# Supplementary Note: Substitutions in a Three-Helix Minibinder Against an Hpt Domain

The target was an Hpt domain-containing protein from Leptospiraceae.

Target sequence: MNDPEDQAWLKDMIVSLLENMTVRMQNLTELVQSKEAKELQAELHQIKGVAANFGLAAMSKLVVEAEAKVKEGDIEGSVSLSIQVPPVWEETKKELQAKFK

Starting binder sequence: ESLAEQFLRHLQERVRRRARARGEEFDIDLRSLFSPEEFDRFASSMRRIFARALAASSPEEFFLPFRIAMEHFEAAVLGGGGPPDFAFFDELAN

Computed backbone of the complex, before any changes:
């Protein structure tokens, strides 16, 4: 049985995820350059929440560790991991977009 | 809000609509049917379903496990008055 509300719900959920993560990745990219610790920590916390909500395991591993390092005061260690996050998201994003061409 | 919470909110509206089509009201809060442990298990299965769906090669293949999950859950609550067997969602995530 086709239910258009189910399809619309799923599409809306994916669009919302893509829009939120676009903002998260833009912010993260700026913060790895500026190295503002408090702001980097807050952004990583947001990304961690999204990754956990959707089970994005590779991203979650990176941001959990990156958040822990900035909490310890190891900004450079956090940045080194944070740089790896946008490429992981790009791969997931491509997979999601291919499903809704 | 987690994937499982979003799914359950949508399912709540879906079940209410289906009951009304039969001339009935469905007033049970679906979240209330779970113990905390049952909800954690359900949420884990939903995340695994999403993760596996990311490997799908088409929109229909991506959507299918979510549709199956919704139909199974709805049948359990409208027919049996309780949540479905959680092992079903573990198998679906396979």
């Amino acid at each position: 049985m086709n239910d258009p509300e189910d399809q619309a719900w799923l599409k809306d959920m994916i669009v919302s995820l893509l829009e939120n993560m676009t903002v998260r990745m833009q912010n993260l990219t700026e913060l790895v350059q500026s190295k503002e610790a408090k702001e980097l920590q807050a952004e990583l916390h947001q990304i961690k929440g999204v990754a956990a909500n959707f089970g994005l395991a590779a991203m979650s591993k990176l941001v959990v560790e990156a958040e822990a390092k900035v909490k310890e005061g190891d900004i450079e260690g956090s940045v080194s991991l944070s740089i790896q996050v946008p490429p992981v998201w790009e791969e997931t994003k491509k997979e999601l977009q291919a499903k809704f061409k | 809000e987690s994937l499982a919470e979003q799914f359950l909110r949508h399912l709540q509206e879906r079940v209410r609509r289906r009951a009304r089509a039969r001339g009935e009201e469905f007033d049970i809060d679906l979240r209330s049917l779970f113990s905390p442990e049952e909800f954690d298990r359900f949420a884990s299965s939903m995340r695994r379903i999403f993760a596996r769906a990311l490997a799908a090669s088409s929109p229909e293949e991506f959507f299918l496990p979510f549709r199956i999950a919704m139909e199974h859950f709805e049948a359990a609550v409208l027919g049996g008055g309780g949540p479905p067997d959680f092992a079903f969602f573990d198998e679906l995530a396979n």

Structures and outcomes alike were computed, not measured: each effect described here rests on how a structure prediction model scored the interface.

## Helix 1 and the approach to helix 3

The first variant combined L3M and R18G in the binder's helix 1 with F63D in its helix 3. In the parent, L3 lay against the target's M13 and shared a backbone hydrogen bond with its N53. R18 formed a salt bridge with the target's D3, and F63 rested on the target's D6, Q7 and L10. The combination was expected to hurt badly, so the parent stayed as it was. No reliable placement was predicted, and the new contacts could not be read. Charge probably contributed: R18G removed a positive partner for D3, and F63D put a negative group where the binder had faced D6.

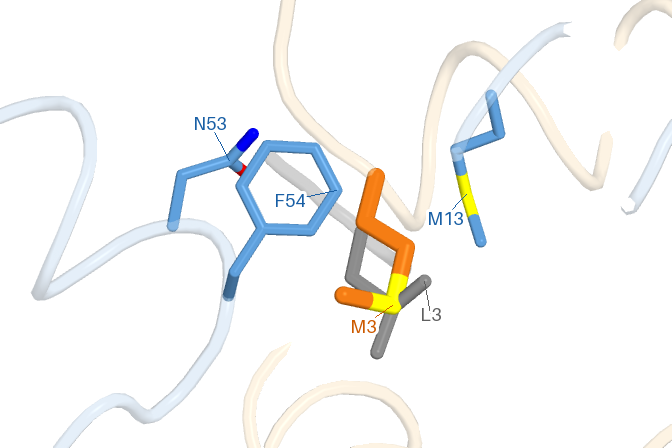
Binder substitution L3M, with the old side chain in gray, the new one in orange and the target's M13, N53 and F54 in blue. Only one of the repeated predictions is pictured each time, with dashes for its possible hydrogen bonds; a bond that most other predictions lack is treated as absent in the text.

The next variant carried Q6R in helix 1, A53G near the end of helix 2 and A56G in the following loop. Q6 had only grazed the target's W9, M13 and F54, and A53 had come close to its K99 without a firm contact. A56 had made a backbone hydrogen bond to K99. This variant ranked better, and all three substitutions entered the parent. R6 now lay against M13 and F54. G53 gained a backbone hydrogen bond to K99, as did the binder's S57, while G56 made one to the target's E95. Glycine's flexibility may have eased this rearrangement, but the three effects were not separated.

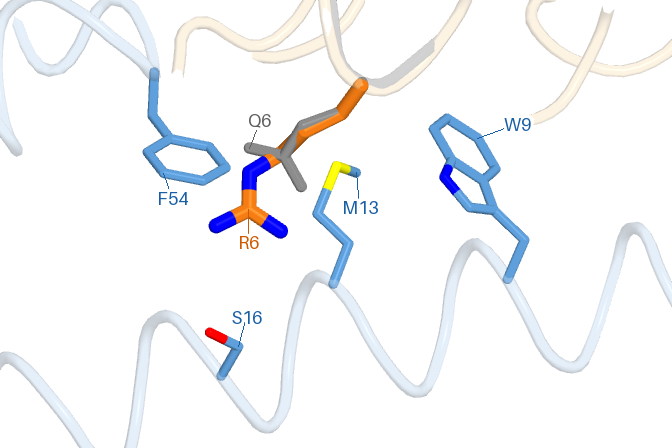
Binder substitution Q6R near the target's W9, M13, S16 and F54.

From that parent, a variant combined R47E in helix 2 with P59A and R67S in helix 3. R47 had rested on the target's G55, P59 had covered its K99, and R67 had hydrogen-bonded to its N2. The predicted effect was negative, and none of the three was kept. E47 still touched G55, A59 moved to the target's F100, and S67 merely skimmed its M1. The binder's F50 also lost its contact with the target's L96. The contacts did not show which substitution was responsible.

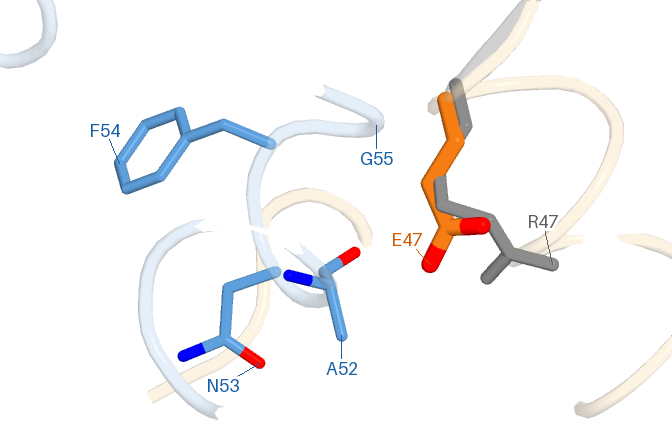
Binder substitution R47E beside the target's A52, N53, F54 and G55.

## The aromatic side chains

F50K, F63W and F66M were tried together. In the parent, F50 of helix 2 packed among the target's M13, F54 and L96. From helix 3, F63 met the target's L10, and F66 met its W9 and L10. The variant ranked far worse, and the parent was retained. The model settled on no dependable arrangement, so the fate of each side chain was unknown. One likely problem was K50, which would have placed a charge among largely nonpolar target residues.

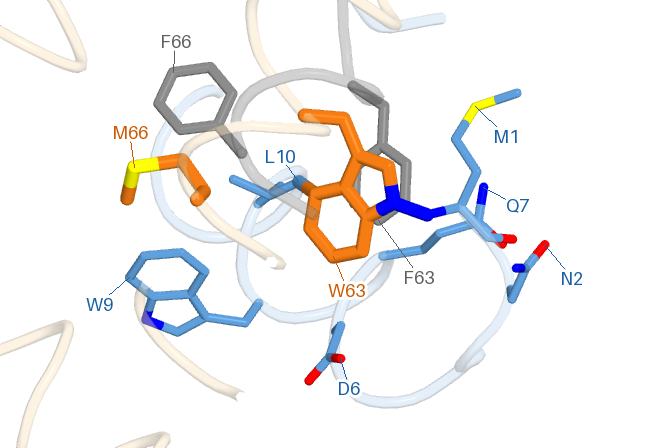
Binder substitutions F63W and F66M near the target's M1, N2, D6, Q7, W9 and L10.

Milder changes followed at two of those positions: F50Y and F63Y, joined by F7I in helix 1. F7 had packed on the target's W9, while F50 and F63 held the contacts just described. The variant was expected to hurt, and by a large margin; the parent did not change. I7 still touched W9. Y50 met M13, I14 and F54 but no longer L96, and Y63 reached M1, L10 and F100. Tyrosine's polar hydroxyl may have suited the nonpolar surroundings of position 50 poorly, although contact was largely preserved.

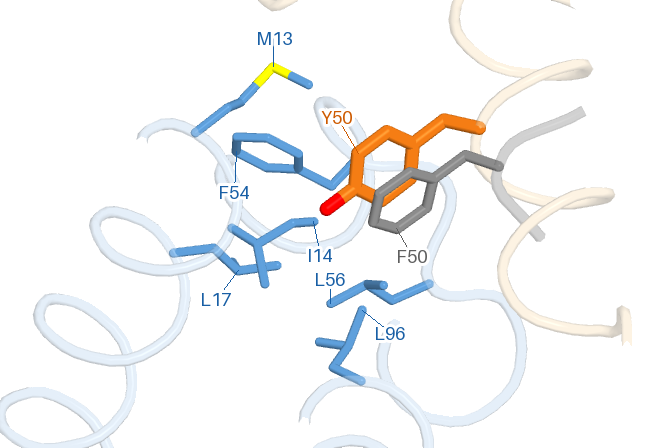
Binder substitution F50Y among the target's M13, I14, L17, F54, L56 and L96.

## Helix 2 and its neighbors

A variant with R14K, R47Y and G56H touched helix 1, helix 2 and the loop. R14 had formed salt bridges with the target's D3 and D6, R47 had lain on its G55, and G56 had made a backbone hydrogen bond to its E95. The predicted effect was strongly negative, and the substitutions were dropped. K14 kept both salt bridges and Y47 kept G55, but H56 had no steady contact with the target. The bulkier histidine may have fitted the loop poorly, though its companions could also have contributed.

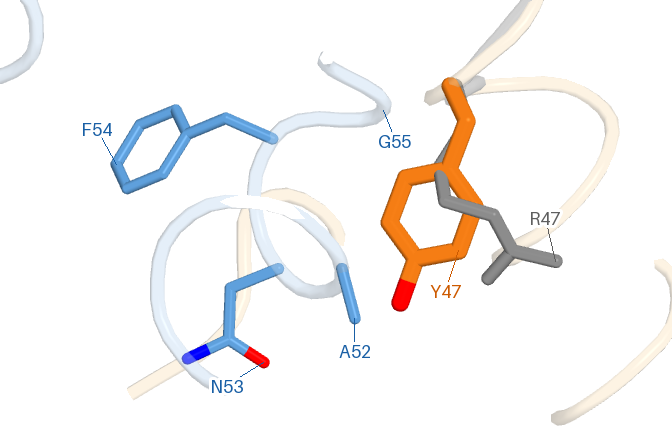
Binder substitution R47Y beside the target's A52, N53, F54 and G55.

P59A and R67S then returned on the same parent, this time with L54V in helix 2. L54 had packed on the target's L96 and made a backbone hydrogen bond to its K99. P59 still covered K99, and R67 still hydrogen-bonded to N2. This variant ranked better, and its three substitutions were carried forward. V54 shifted to E95 while keeping the backbone bond, A59 touched K99 and F100, and S67 had no steady partner. Because the earlier variant had shared P59A and R67S, the contrast lay between R47E and L54V. Whether one hurt, the other helped, or both did remained open.

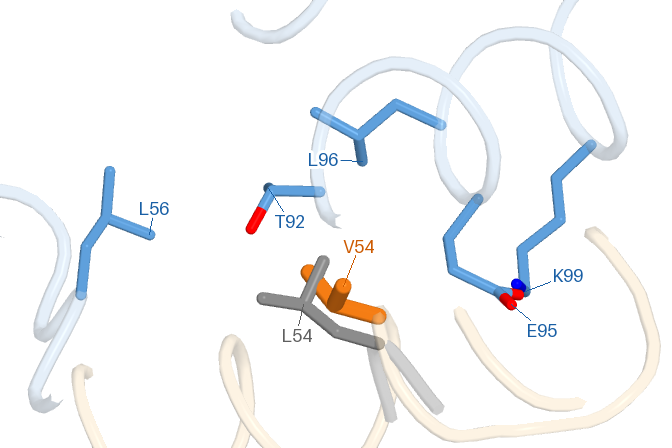
Binder substitution L54V near the target's L56, T92, E95, L96 and K99.

## Between the target's W9 and L17

The next variant joined R14G, F50R and F66L. R14 had a salt bridge with the target's D6. F50 packed on the target's M13, I14, L17 and F54, and F66 on its W9 and L10. The outcome was a far worse ranking, and the parent stood. No trustworthy placement emerged. The charges offer a plausible reason: R14G removed a positive group facing an acid, while F50R brought one into a nonpolar pocket.

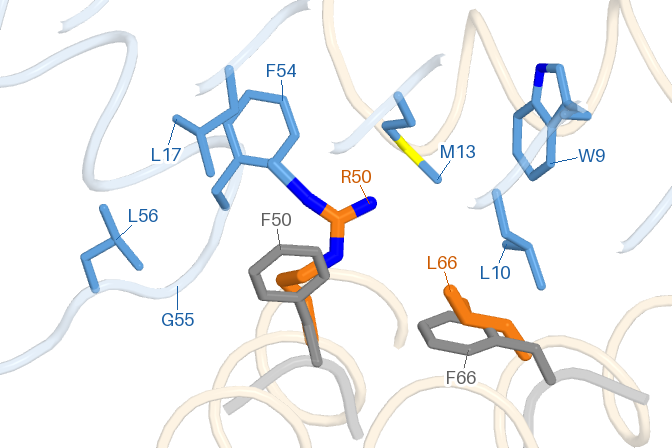
Binder substitutions F50R and F66L near the target's W9, L10, M13, L17, F54, G55 and L56.

R6Q and G56A, which restored the starting residues, were combined with F63V and L64A in helix 3. R6 had touched the target's M13 and made a backbone hydrogen bond to its W9, and G56 had made one to its K99. F63 had packed on Q7, L10 and F100 of the target, while L64 had no steady contact. The predicted effect was positive, and all four substitutions joined the parent. Q6 kept M13 and A56 kept its backbone bond. V63 met N2, D6, Q7 and L10, and A64 just reached N2. The smaller valine may have suited this partly polar patch, but it was not tested alone.

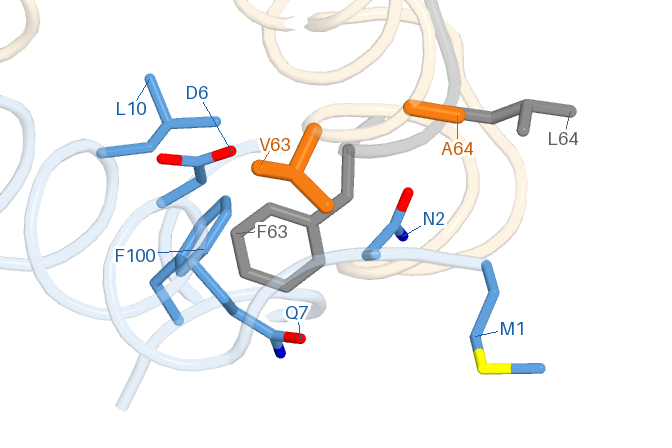
Binder substitutions F63V and L64A near the target's M1, N2, D6, Q7, L10 and F100.

Q6K, F7L and F62W came next. Q6 had packed on the target's M13 and F7 on its W9, while F62 of helix 3 had sat among its L10, I14, L96 and F100. The variant was expected to hurt considerably and was not adopted. K6 kept M13 and added a backbone hydrogen bond to W9, L7 still met W9, and W62 kept every partner while adding K99. Contacts alone therefore did not explain the result. Loss of the aromatic ring at position 7 was one possible cause, as it was with F7I.

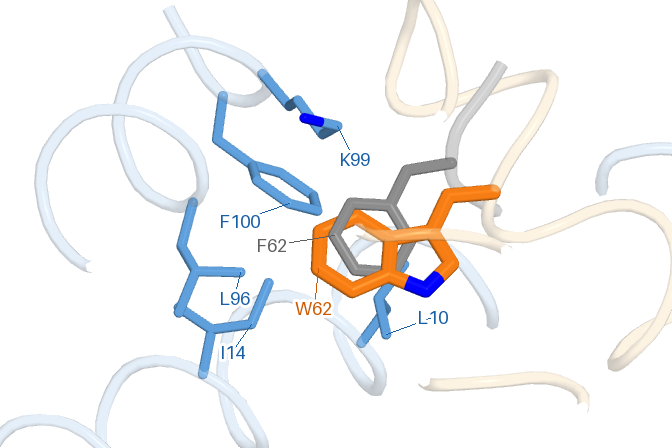
Binder substitution F62W among the target's L10, I14, L96, K99 and F100.

## From the target's N53 to its K99

A variant combined R47T, A56L and E71I, the last in helix 3. R47 had packed on the target's N53, A56 had its backbone hydrogen bond to K99, and E71 had scarcely met M1. It ranked worse, and the parent was kept. T47 hydrogen-bonded to the backbone of N53, L56 preserved the bond to K99, and I71 found no steady partner. F50 even gained contacts with M13 and L96, so the listed contacts did not account for the decline.

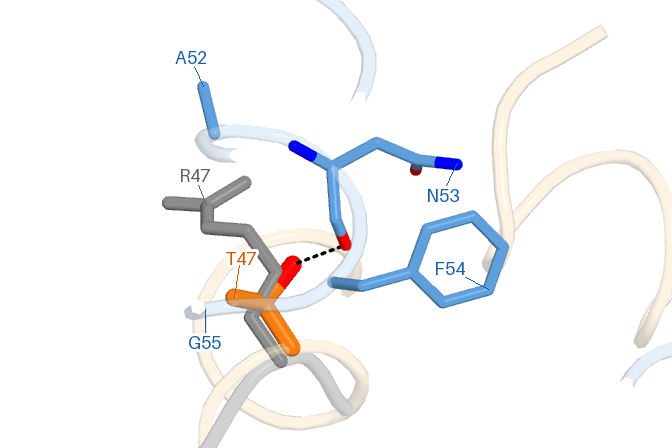
Binder substitution R47T beside the target's A52, N53, F54 and G55.

Four substitutions followed: A51S, V54L and A55R in helix 2, and V63F in helix 3. A51 had packed on the target's G55. V54 had touched E95 and made a backbone bond to K99, A55 had brushed K99, and V63 had met N2, D6, Q7 and L10. The predicted effect was negative, and the parent remained in place. S51 held G55 only loosely. L54 turned to T92 and L96 with its backbone bond intact, R55 had no steady contact, and F63 kept only L10. The larger phenylalanine may have been less suited to the polar neighbors of position 63.

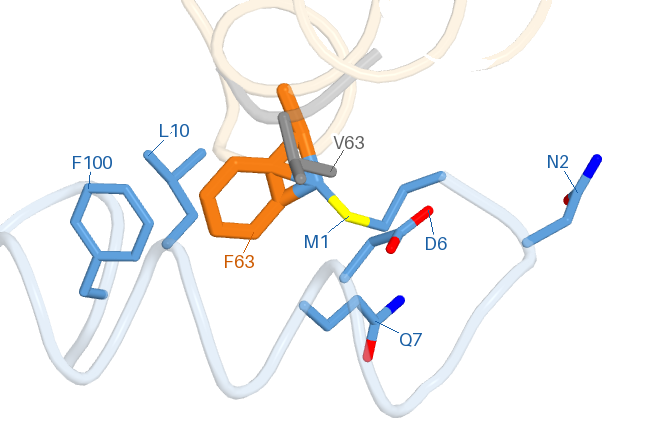
Binder substitution V63F near the target's M1, N2, D6, Q7, L10 and F100.

A55P and A56P were then tried with E71R. The old residues had the roles already described: A55 near K99, A56 bonded to K99 through its backbone, and E71 close to M1. This variant ranked far worse and was set aside. P55 took up a backbone bond to K99, but P56 lost its own and packed on E95, while R71 had no steady contact. Proline's rigid ring probably restricted the backbone at this junction.

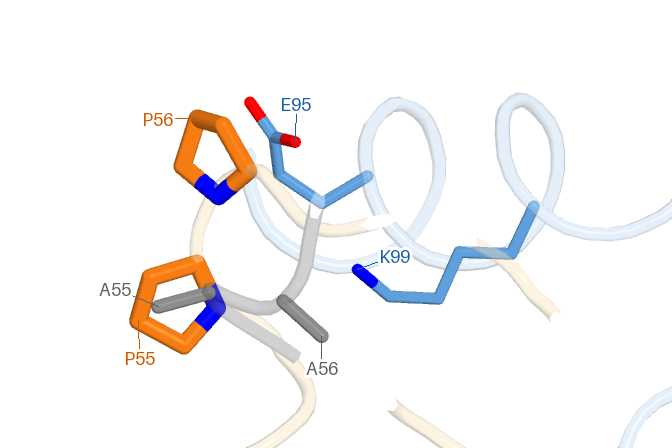
Binder substitutions A55P and A56P near the target's E95 and K99, with the old binder laid onto the new pose.

## Around the target's I14 and F54

Another variant brought together R47Y, F50L and F62M. R47 had packed on the target's N53, F50 on its L10, I14, L17 and F54, and F62 on its L10, I14, L96 and F100. The substitutions were expected to hurt, again by a wide margin, and the parent was unchanged. Y47 kept N53, but L50 retained only F54, and M62 lost L96. Leucine's smaller, nonaromatic side chain probably filled the space around position 50 less completely.

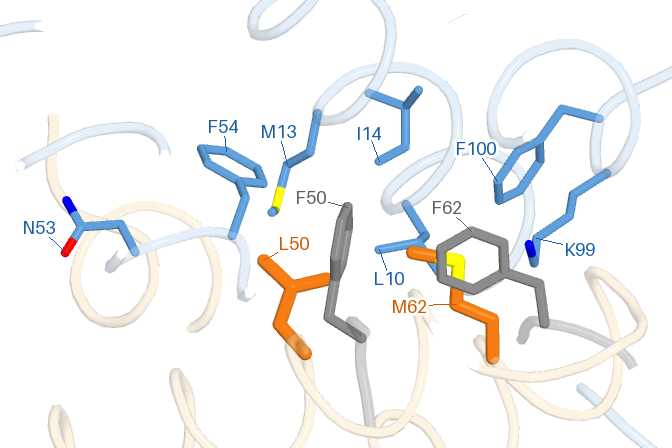
Binder substitutions F62M and F50L near the target's L10, M13, I14, N53, F54, K99 and F100.

F50L was also tested with A64L and S67E. F50 held the same four contacts, A64 lightly touched the target's N2, and S67 hydrogen-bonded to its D6. The ranking was far worse, and nothing was carried forward. L50 again kept only F54, and L64 had no steady contact. E67 lost D6 and only skimmed M1, N2, D3 and Q7. Its negative charge was probably unwelcome near the target's acids.

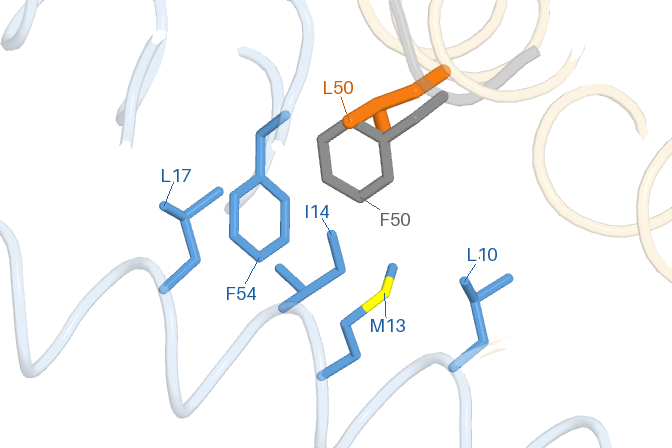
Binder substitution F50L, in the variant with A64L and S67E, near the target's L10, M13, I14, L17 and F54.

F50L appeared once more, alongside A55S and A56R. F50 still spanned L10, I14, L17 and F54, A55 lay near K99, and A56 kept its backbone bond there. The predicted effect was strongly negative, leaving the parent intact. L50 was reduced to F54, S55 only grazed E95 and K99, and R56 lost the backbone bond. Placing R56 beside the positively charged K99 may have added repulsion.

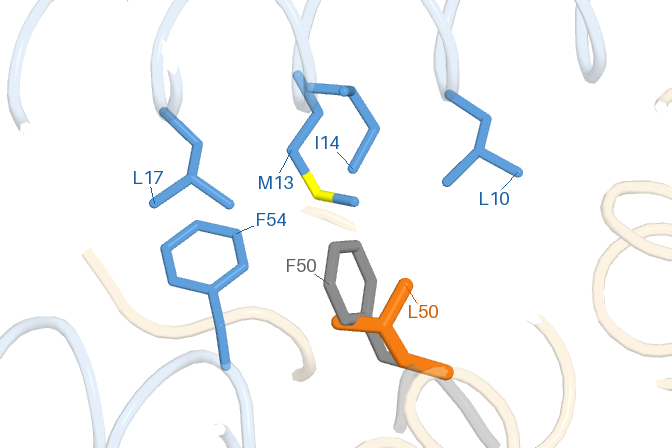
Binder substitution F50L, in the variant with A55S and A56R, near the target's L10, M13, I14, L17 and F54.

## The complete design

The best design overall was the parent established by R6Q, G56A, F63V and L64A. It ranked far better than the starting design, from which it differed by A53G, L54V, P59A, F63V, L64A and R67S.

Final binder sequence: ESLAEQFLRHLQERVRRRARARGEEFDIDLRSLFSPEEFDRFASSMRRIFARGVAASSAEEFVAPFSIAMEHFEAAVLGGGGPPDFAFFDELAN

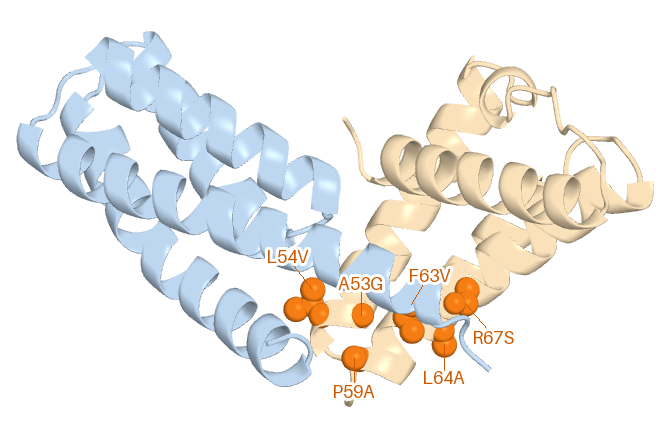
The whole final complex, with the target in pale blue, the binder in pale orange and the side chains that differ from the start as orange spheres.

## What this target wants from a binder

The predictions favor a nonpolar, largely aromatic core. At position 50, phenylalanine spans the target's L10, I14, L17 and F54; lysine, arginine, tyrosine and leucine all appeared in variants that ranked far worse. Phenylalanine is also favored at 62, against L10, I14, L96 and F100, and at 7 and 66, near W9. The evidence there is weaker, because other substitutions always came along.

Position 63 seems to prefer a modest nonpolar side chain. Valine arrived in a better-ranked variant, while aspartate, tryptophan, tyrosine and a return to phenylalanine all came in worse ones. Valine at 54 follows a similar pattern: it entered with a gain, and its reversal to leucine accompanied a loss.

Around the target's D3, D6 and E5, positive side chains in helix 1 are the sensible choice, with R14, R17 and R18 forming salt bridges in the final model. Added negative charge nearby, as with F63D or S67E, is best avoided.

Near K99, the backbone matters as much as the side chains. Small residues at 55 and 56 are favored: glycine and alanine at 56 both appeared in improved variants, whereas histidine, leucine, proline and arginine did not. Arginine at 47 is the safest choice, since glutamate, tyrosine and threonine all came with losses, though for reasons the contacts leave unclear.

Preserved contact was no guarantee of a better ranking, and since every variant combined several substitutions, these preferences remain inferences.